# Varying a minibinder against a bacterial AsnC/Lrp family protein

A lone cysteine lies among the hydrophobic strand residues of this site on the target, a bacterial regulatory protein of the AsnC/Lrp family. An 80-residue minibinder pairs its second strand with the cysteine's strand and sets two helices against the surrounding surface.

Target: MEARAYVLIEAESGKIGEVLTALRAIDGLIAVDAVTGPYDIVATVQTPDPRQIGRLVMSEIHAISGIKRTITCMVIG

Starting binder: SLSPAERDAKAIEILPRLAAGNVEGDEEVTFLGIMTADEFREFWENNEDFIASIPEGEFLLIWDYDKESELANVYLVKLQ

Co-folded model of the target and the binder:
Amino acid sequence: MEARAYVLIEAESGKIGEVLTALRAIDGLIAVDAVTGPYDIVATVQTPDPRQIGRLVMSEIHAISGIKRTITCMVIG
Amino acid sequence: SLSPAERDAKAIEILPRLAAGNVEGDEEVTFLGIMTADEFREFWENNEDFIASIPEGEFLLIWDYDKESELANVYLVKLQ
Repeated sequence: MEARAYVLIEAESGKIGEVLTALRAIDGLIAVDAVTGPYDIVATVQTPDPRQIGRLVMSEIHAISGIKRTITCMVIG
Repeated sequence: SLSPAERDAKAIEILPRLAAGNVEGDEEVTFLGIMTADEFREFWENNEDFIASIPEGEFLLIWDYDKESELANVYLVKLQ
């Protein structure tokens, strides 16, 4: 059963384009959109296994230079 | 229980409130703690069987991670 999460991303000023490019290169991010509001980017993550969502966010997303804060929401059960 | 669309709608509603810090006292939201990246990984690994055992779609697991501090605020939100 595939798992899905939504990640709200705040980027450093002037870094949104670089962060978008880096996010779009990550396998498992099925949508990456620049948005207006308190966050700069919304990413939709889908993985074959819910355990992979935590690793993907903590290891791959958080490693991107220019990210300040993320909020991840995952449905469990 | 909620449909997939209702779960997504609830997640969209709660996320801005968490970002603004406007969830204190909300009975649907349980604050699980402030965790380092290592503590969150350990929490996840120690509880993955329990998390998998929860009836489908009853909860959201939310973590709010700040890269400078390397701390996450972790929440469990009851969906009904």

All structures and effects here come from computational prediction, not measurement. Each mutant is made from the incumbent, the best design so far, and its mutations carry forward only if it comes out ahead.

## K to E at position 67

The binder's loop residue K67 hydrogen-bonds to the backbone of target H62, I64 and K68. What does reversing its charge do?

Result: Predicted binding is reduced. E67 keeps the K68 bond and rests against that residue, but loses the other bonds, probably because glutamate cannot donate hydrogen bonds to backbone carbonyls.

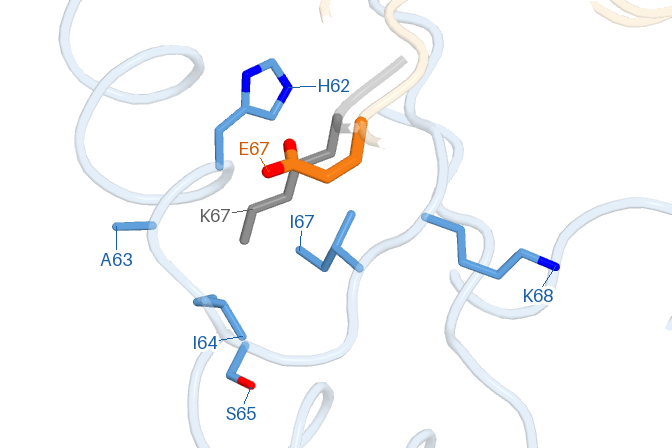
K (gray) to E (orange) at position 67, with target H62, I64, K68 and neighbors in blue. Here and below, any dashes link polar atoms that lie close in one sampled model; a bond that most other predictions lack is treated as absent in the text.

## A to K at position 11

In the binder's first helix, A11 grazes target C73. How does lysine fare here?

Result: The mutant comes out far behind in the prediction, with no reliable placement on the target. A long, charged side chain may not fit beside the cysteine.

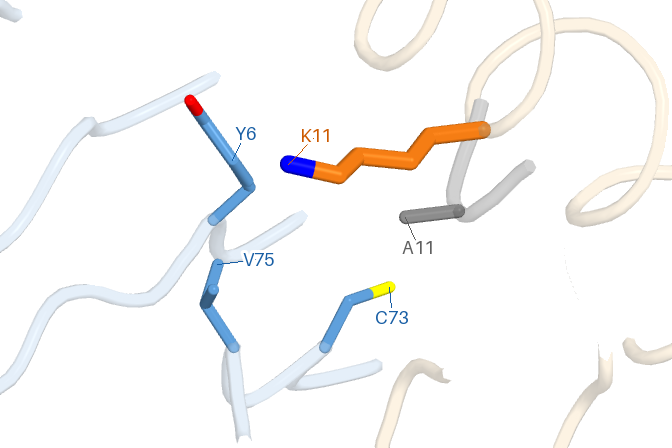
A to K at position 11, with target Y6, C73 and V75.

## A to S at position 19, I to L at 51, I to M at 54

Binder helix residues A19 and I51 contact target Y39 and I76, respectively, while loop residue I54 brushes target I76 and G77. What if all three change?

Result: Predicted binding is essentially unchanged. S19 only skims target R69 and L51 loosens against target I76, but M54 settles onto I76, perhaps compensating.

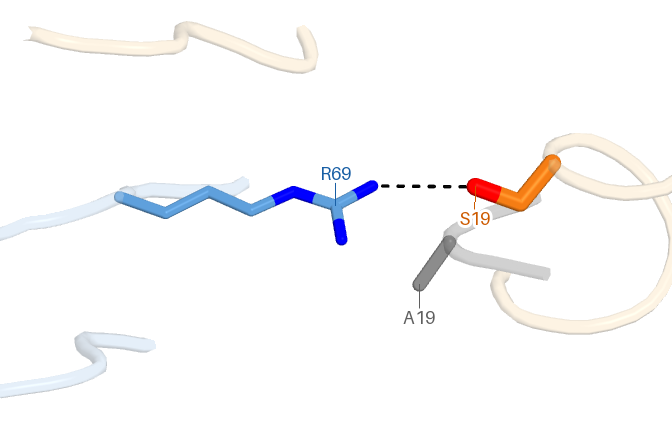
A to S at position 19 near target R69, with the old binder superimposed on the new pose.

## Y to Q at position 65

On the binder's pairing strand, Y65 lies against target M58 and H62 and shares a backbone hydrogen bond with T70. Can glutamine substitute?

Result: The mutation is predicted to impair binding, and the pose becomes uncertain. The ring's packing against the target helix probably matters.

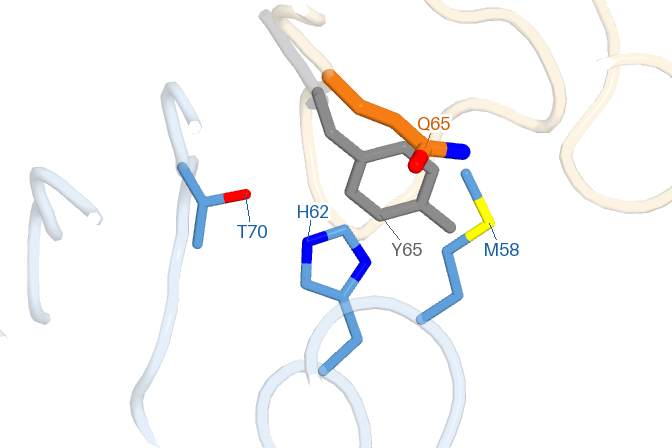
Y to Q at position 65, with target M58, H62 and T70.

## D to N at position 8

D8, in the binder's first helix, touches and hydrogen-bonds to target Y6. What follows from removing its charge?

Result: The change is computed to be unfavorable. N8 keeps both interactions and binder I54 gains packing with target I76, so the contacts do not explain the loss.

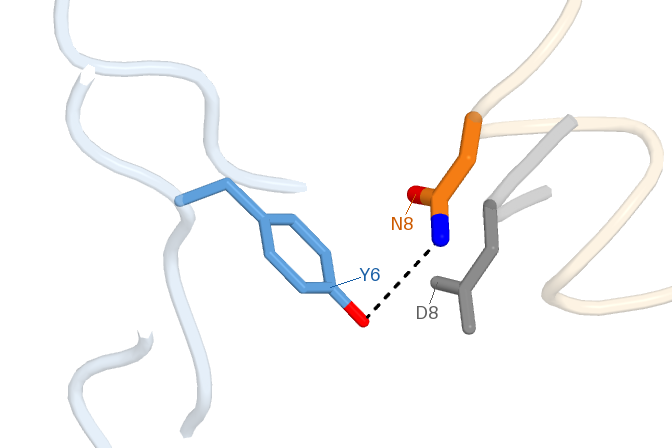
D to N at position 8, with target Y6.

## L to F at position 60

The binder's strand residue L60 covers target C73 and V75. Does an aromatic ring make a difference?

Result: The prediction is about level. F60 covers the same pair, suggesting room for either hydrophobe. New contacts from binder P16 to target L8 and binder W63 to target M74 bring no evident advantage.

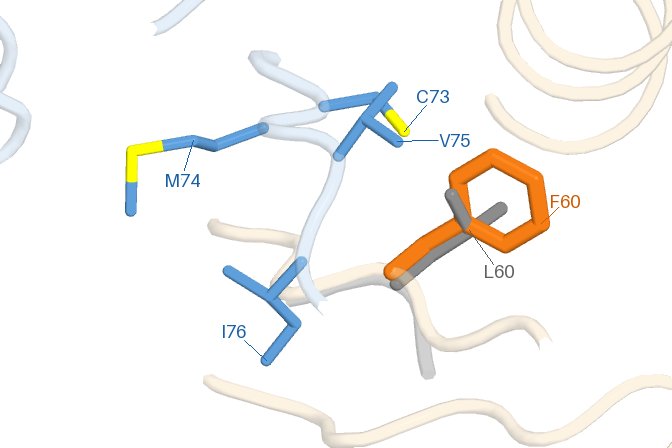
L to F at position 60, with target C73 through I76.

## L to G at position 15

From the binder's first helix, L15 reaches target L8, I71 and C73. What happens without its side chain?

Result: Predicted binding is improved, and this mutant becomes the incumbent. G15 hardly meets the target and binder L60 leaves target C73, but binder P16 gains target L8 and Y39, and binder A19 gains target I71. Removing bulk may let the helix sit closer.

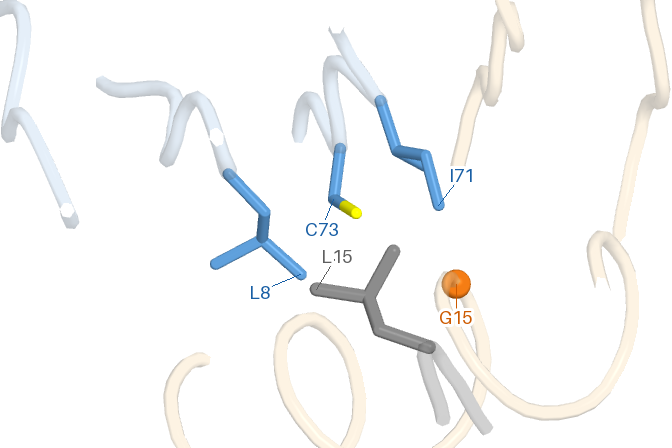
L to G at position 15, with target L8, I71 and C73.

## P to M at position 55, G to M at 57, W to P at 63

Binder loop residues P55 and G57 lightly touch the target around I76. Strand residue W63 contacts target V57 and T72, pairing with the T72 backbone. How does the triple mutant compare?

Result: It falls far behind in the prediction and has no dependable pose. Proline lacks the amide hydrogen used in strand pairing, a plausible cause, though the methionines may contribute.

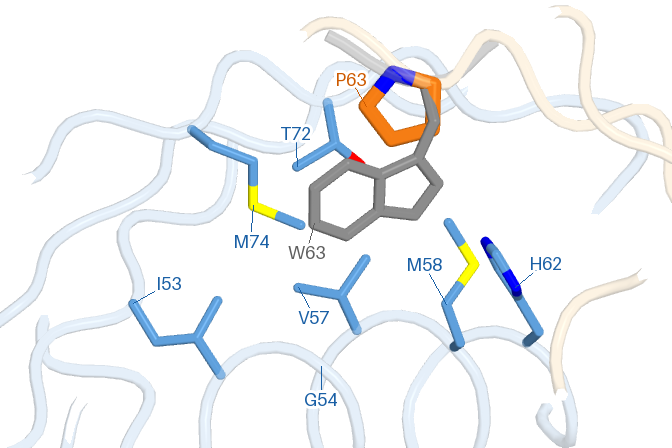
W to P at position 63, with target V57, T72, M74 and neighbors.

## F to L at position 40

In the binder's second helix, F40 leans on target M58. What does the smaller leucine do?

Result: Predicted binding stays about the same. L40 still reaches M58, which may suffice, although a few contacts disappear elsewhere, including binder W63 with target V57.

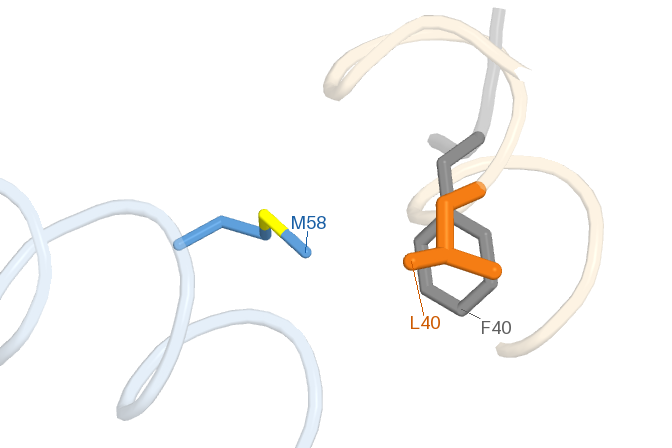
F to L at position 40, with target M58.

## D to I at position 8

In the incumbent, binder D8 forms a salt bridge with target R4 besides its Y6 interactions. Does a hydrophobe suit this position?

Result: Isoleucine is predicted to impair binding. It still touches Y6 but can form neither the hydrogen bond nor the salt bridge, which likely accounts for the cost.

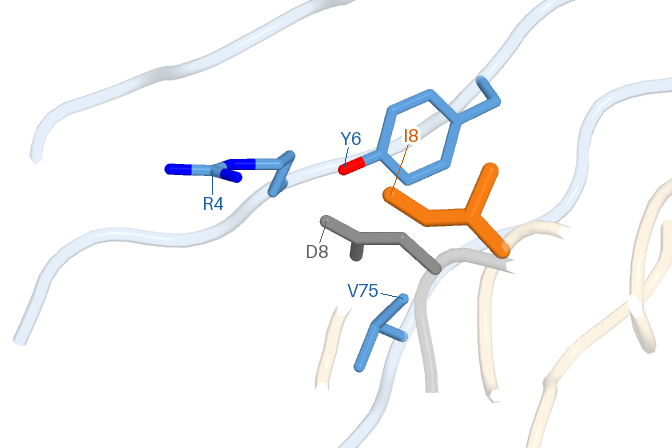
D to I at position 8, with target R4, Y6 and V75.

## R to Y at position 7, D to K at 8, W to V at 63

In the binder's first helix, R7 contacts target V75 and D8 engages target R4 and Y6. On its strand, W63 meets target V57 and T72. What is the combined effect?

Result: The mutant comes out far ahead in the prediction and becomes the incumbent. Y7 stays on target V75, K8 touches target Y6 and forms a salt bridge with D33, and V63 keeps only the backbone bond to target T72. Binder P4 and A11 gain contacts with target Y6 as binder I12 loses its own. The new charge pair, aromatic packing and valine's preference for strands could each help, but none is tested alone.

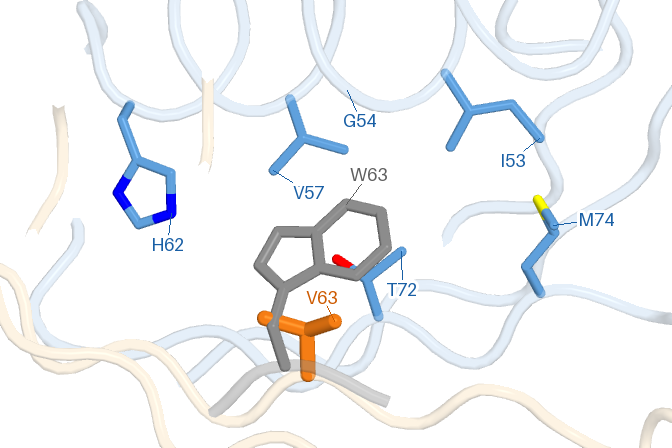
W to V at position 63, with target V57, T72, M74 and neighbors.

## F to Y at position 59

The binder's strand residue F59 holds target I76 through packing and a backbone hydrogen bond. Does an added hydroxyl matter?

Result: The mutation is computed to be roughly neutral. Contacts shift elsewhere, but Y59 preserves both interactions, presumably because neither needs the hydroxyl.

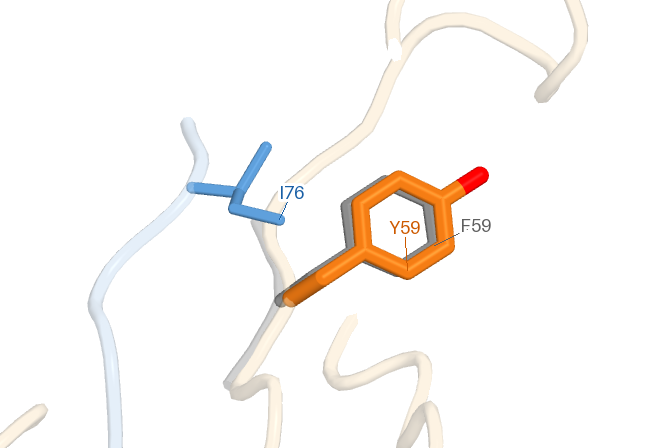
F to Y at position 59, with target I76.

## E to I at position 45

E45, in the binder's second helix, just reaches target R51. How does a nonpolar replacement compare?

Result: Predicted binding hardly moves. I45 is similarly peripheral, so neither residue seems to contribute much in this pose.

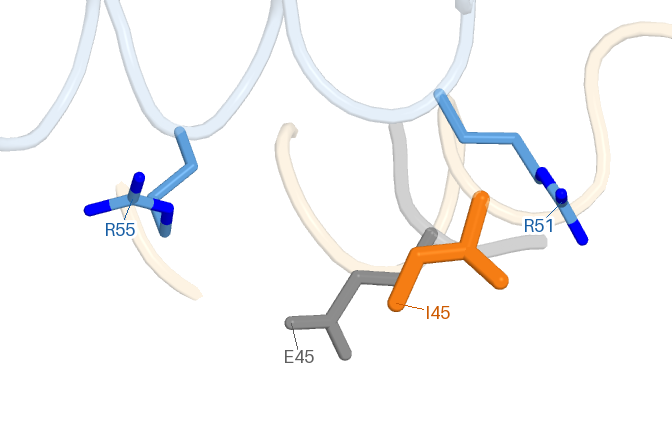
E to I at position 45, with target R51 and R55.

## F to L at position 40, alongside Y7, K8 and V63

Binder F40 still rests on target M58. What does leucine do in this background?

Result: The mutation is computed to be favorable and joins the incumbent. L40 keeps its contact, binder E45 gains a salt bridge with target R55, and binder N47 and I51 meet target R51 and I76, respectively. With both positions 40 and 63 smaller, the second helix may seat better.

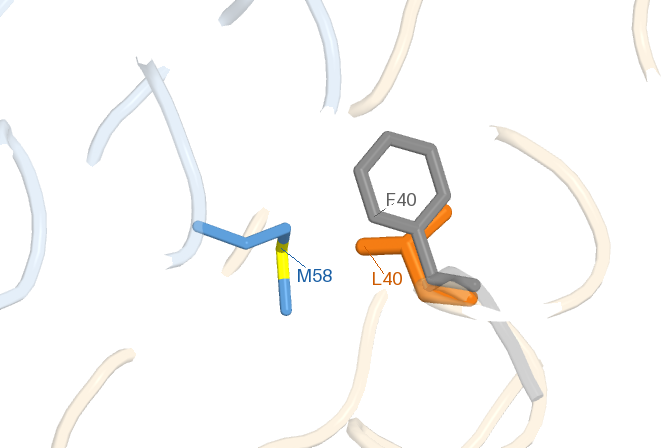
F to L at position 40, with target M58.

## P to D at position 4

Early in the binder's first helix, P4 touches target R4, and its backbone hydrogen-bonds to target Y6. What does a negative charge do here?

Result: Predicted binding is about unchanged. D4 retains both contacts and adds a salt bridge with R4, whose benefit may be offset by the cost of shedding water.

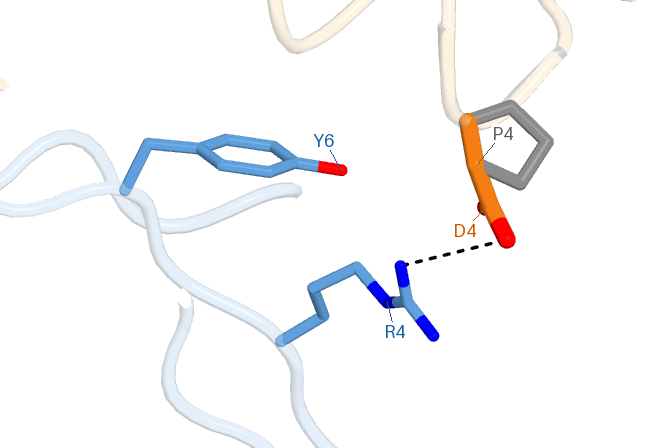
P to D at position 4, with target R4 and Y6.

## L to A at position 61

The binder's strand residue L61 lies against target M74 and pairs with its backbone. Does side-chain size matter?

Result: The two designs are nearly tied in the prediction. A61 keeps both interactions, suggesting that the backbone does most of the work.

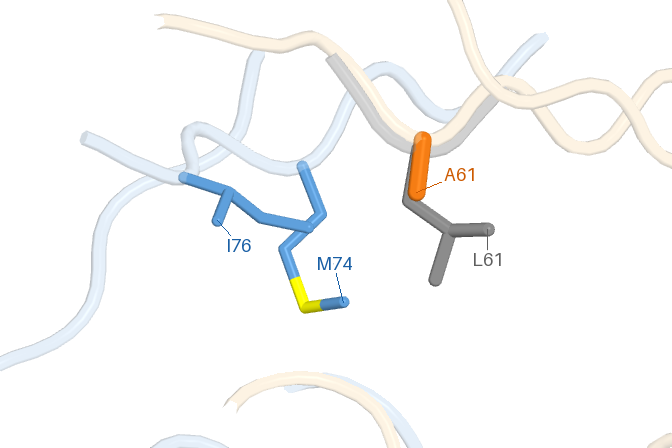
L to A at position 61, with target M74 and I76.

## What this target wants from a binder

The best design carries Y7, K8, G15, L40 and V63, and comes out far ahead of the start in the prediction.

Final binder: SLSPAEYKAKAIEIGPRLAAGNVEGDEEVTFLGIMTADELREFWENNEDFIASIPEGEFLLIVDYDKESELANVYLVKLQ

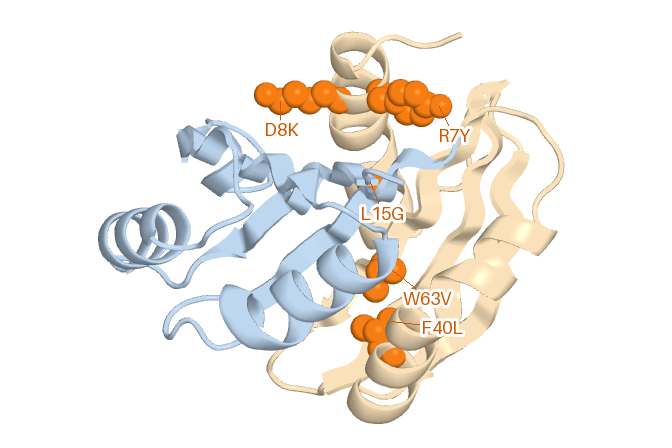
The final complex, with the target pale blue, the binder pale orange and side chains that differ from the start as orange spheres.

The predictions favor backbone pairing from binder positions 59, 61, 63, 65 and 67 to target I76, M74, T72, T70 and K68. They prefer tyrosine to glutamine at 65 and lysine to glutamate at 67, while tolerating either aromatic tried at 59 and different hydrophobes at 60 and 61.

In the binder's first helix, they favor small residues at 11 and 15, near target C73, and a charged residue at 8. In the second, binder W44 packs broadly around target M58 and M74, and leucine at 40 is predicted to help only once Y7, K8 and V63, themselves favored as a group, are present.

The predictions argue against lysine at binder position 11, asparagine or isoleucine at 8 and, less certainly, proline within the pairing strand.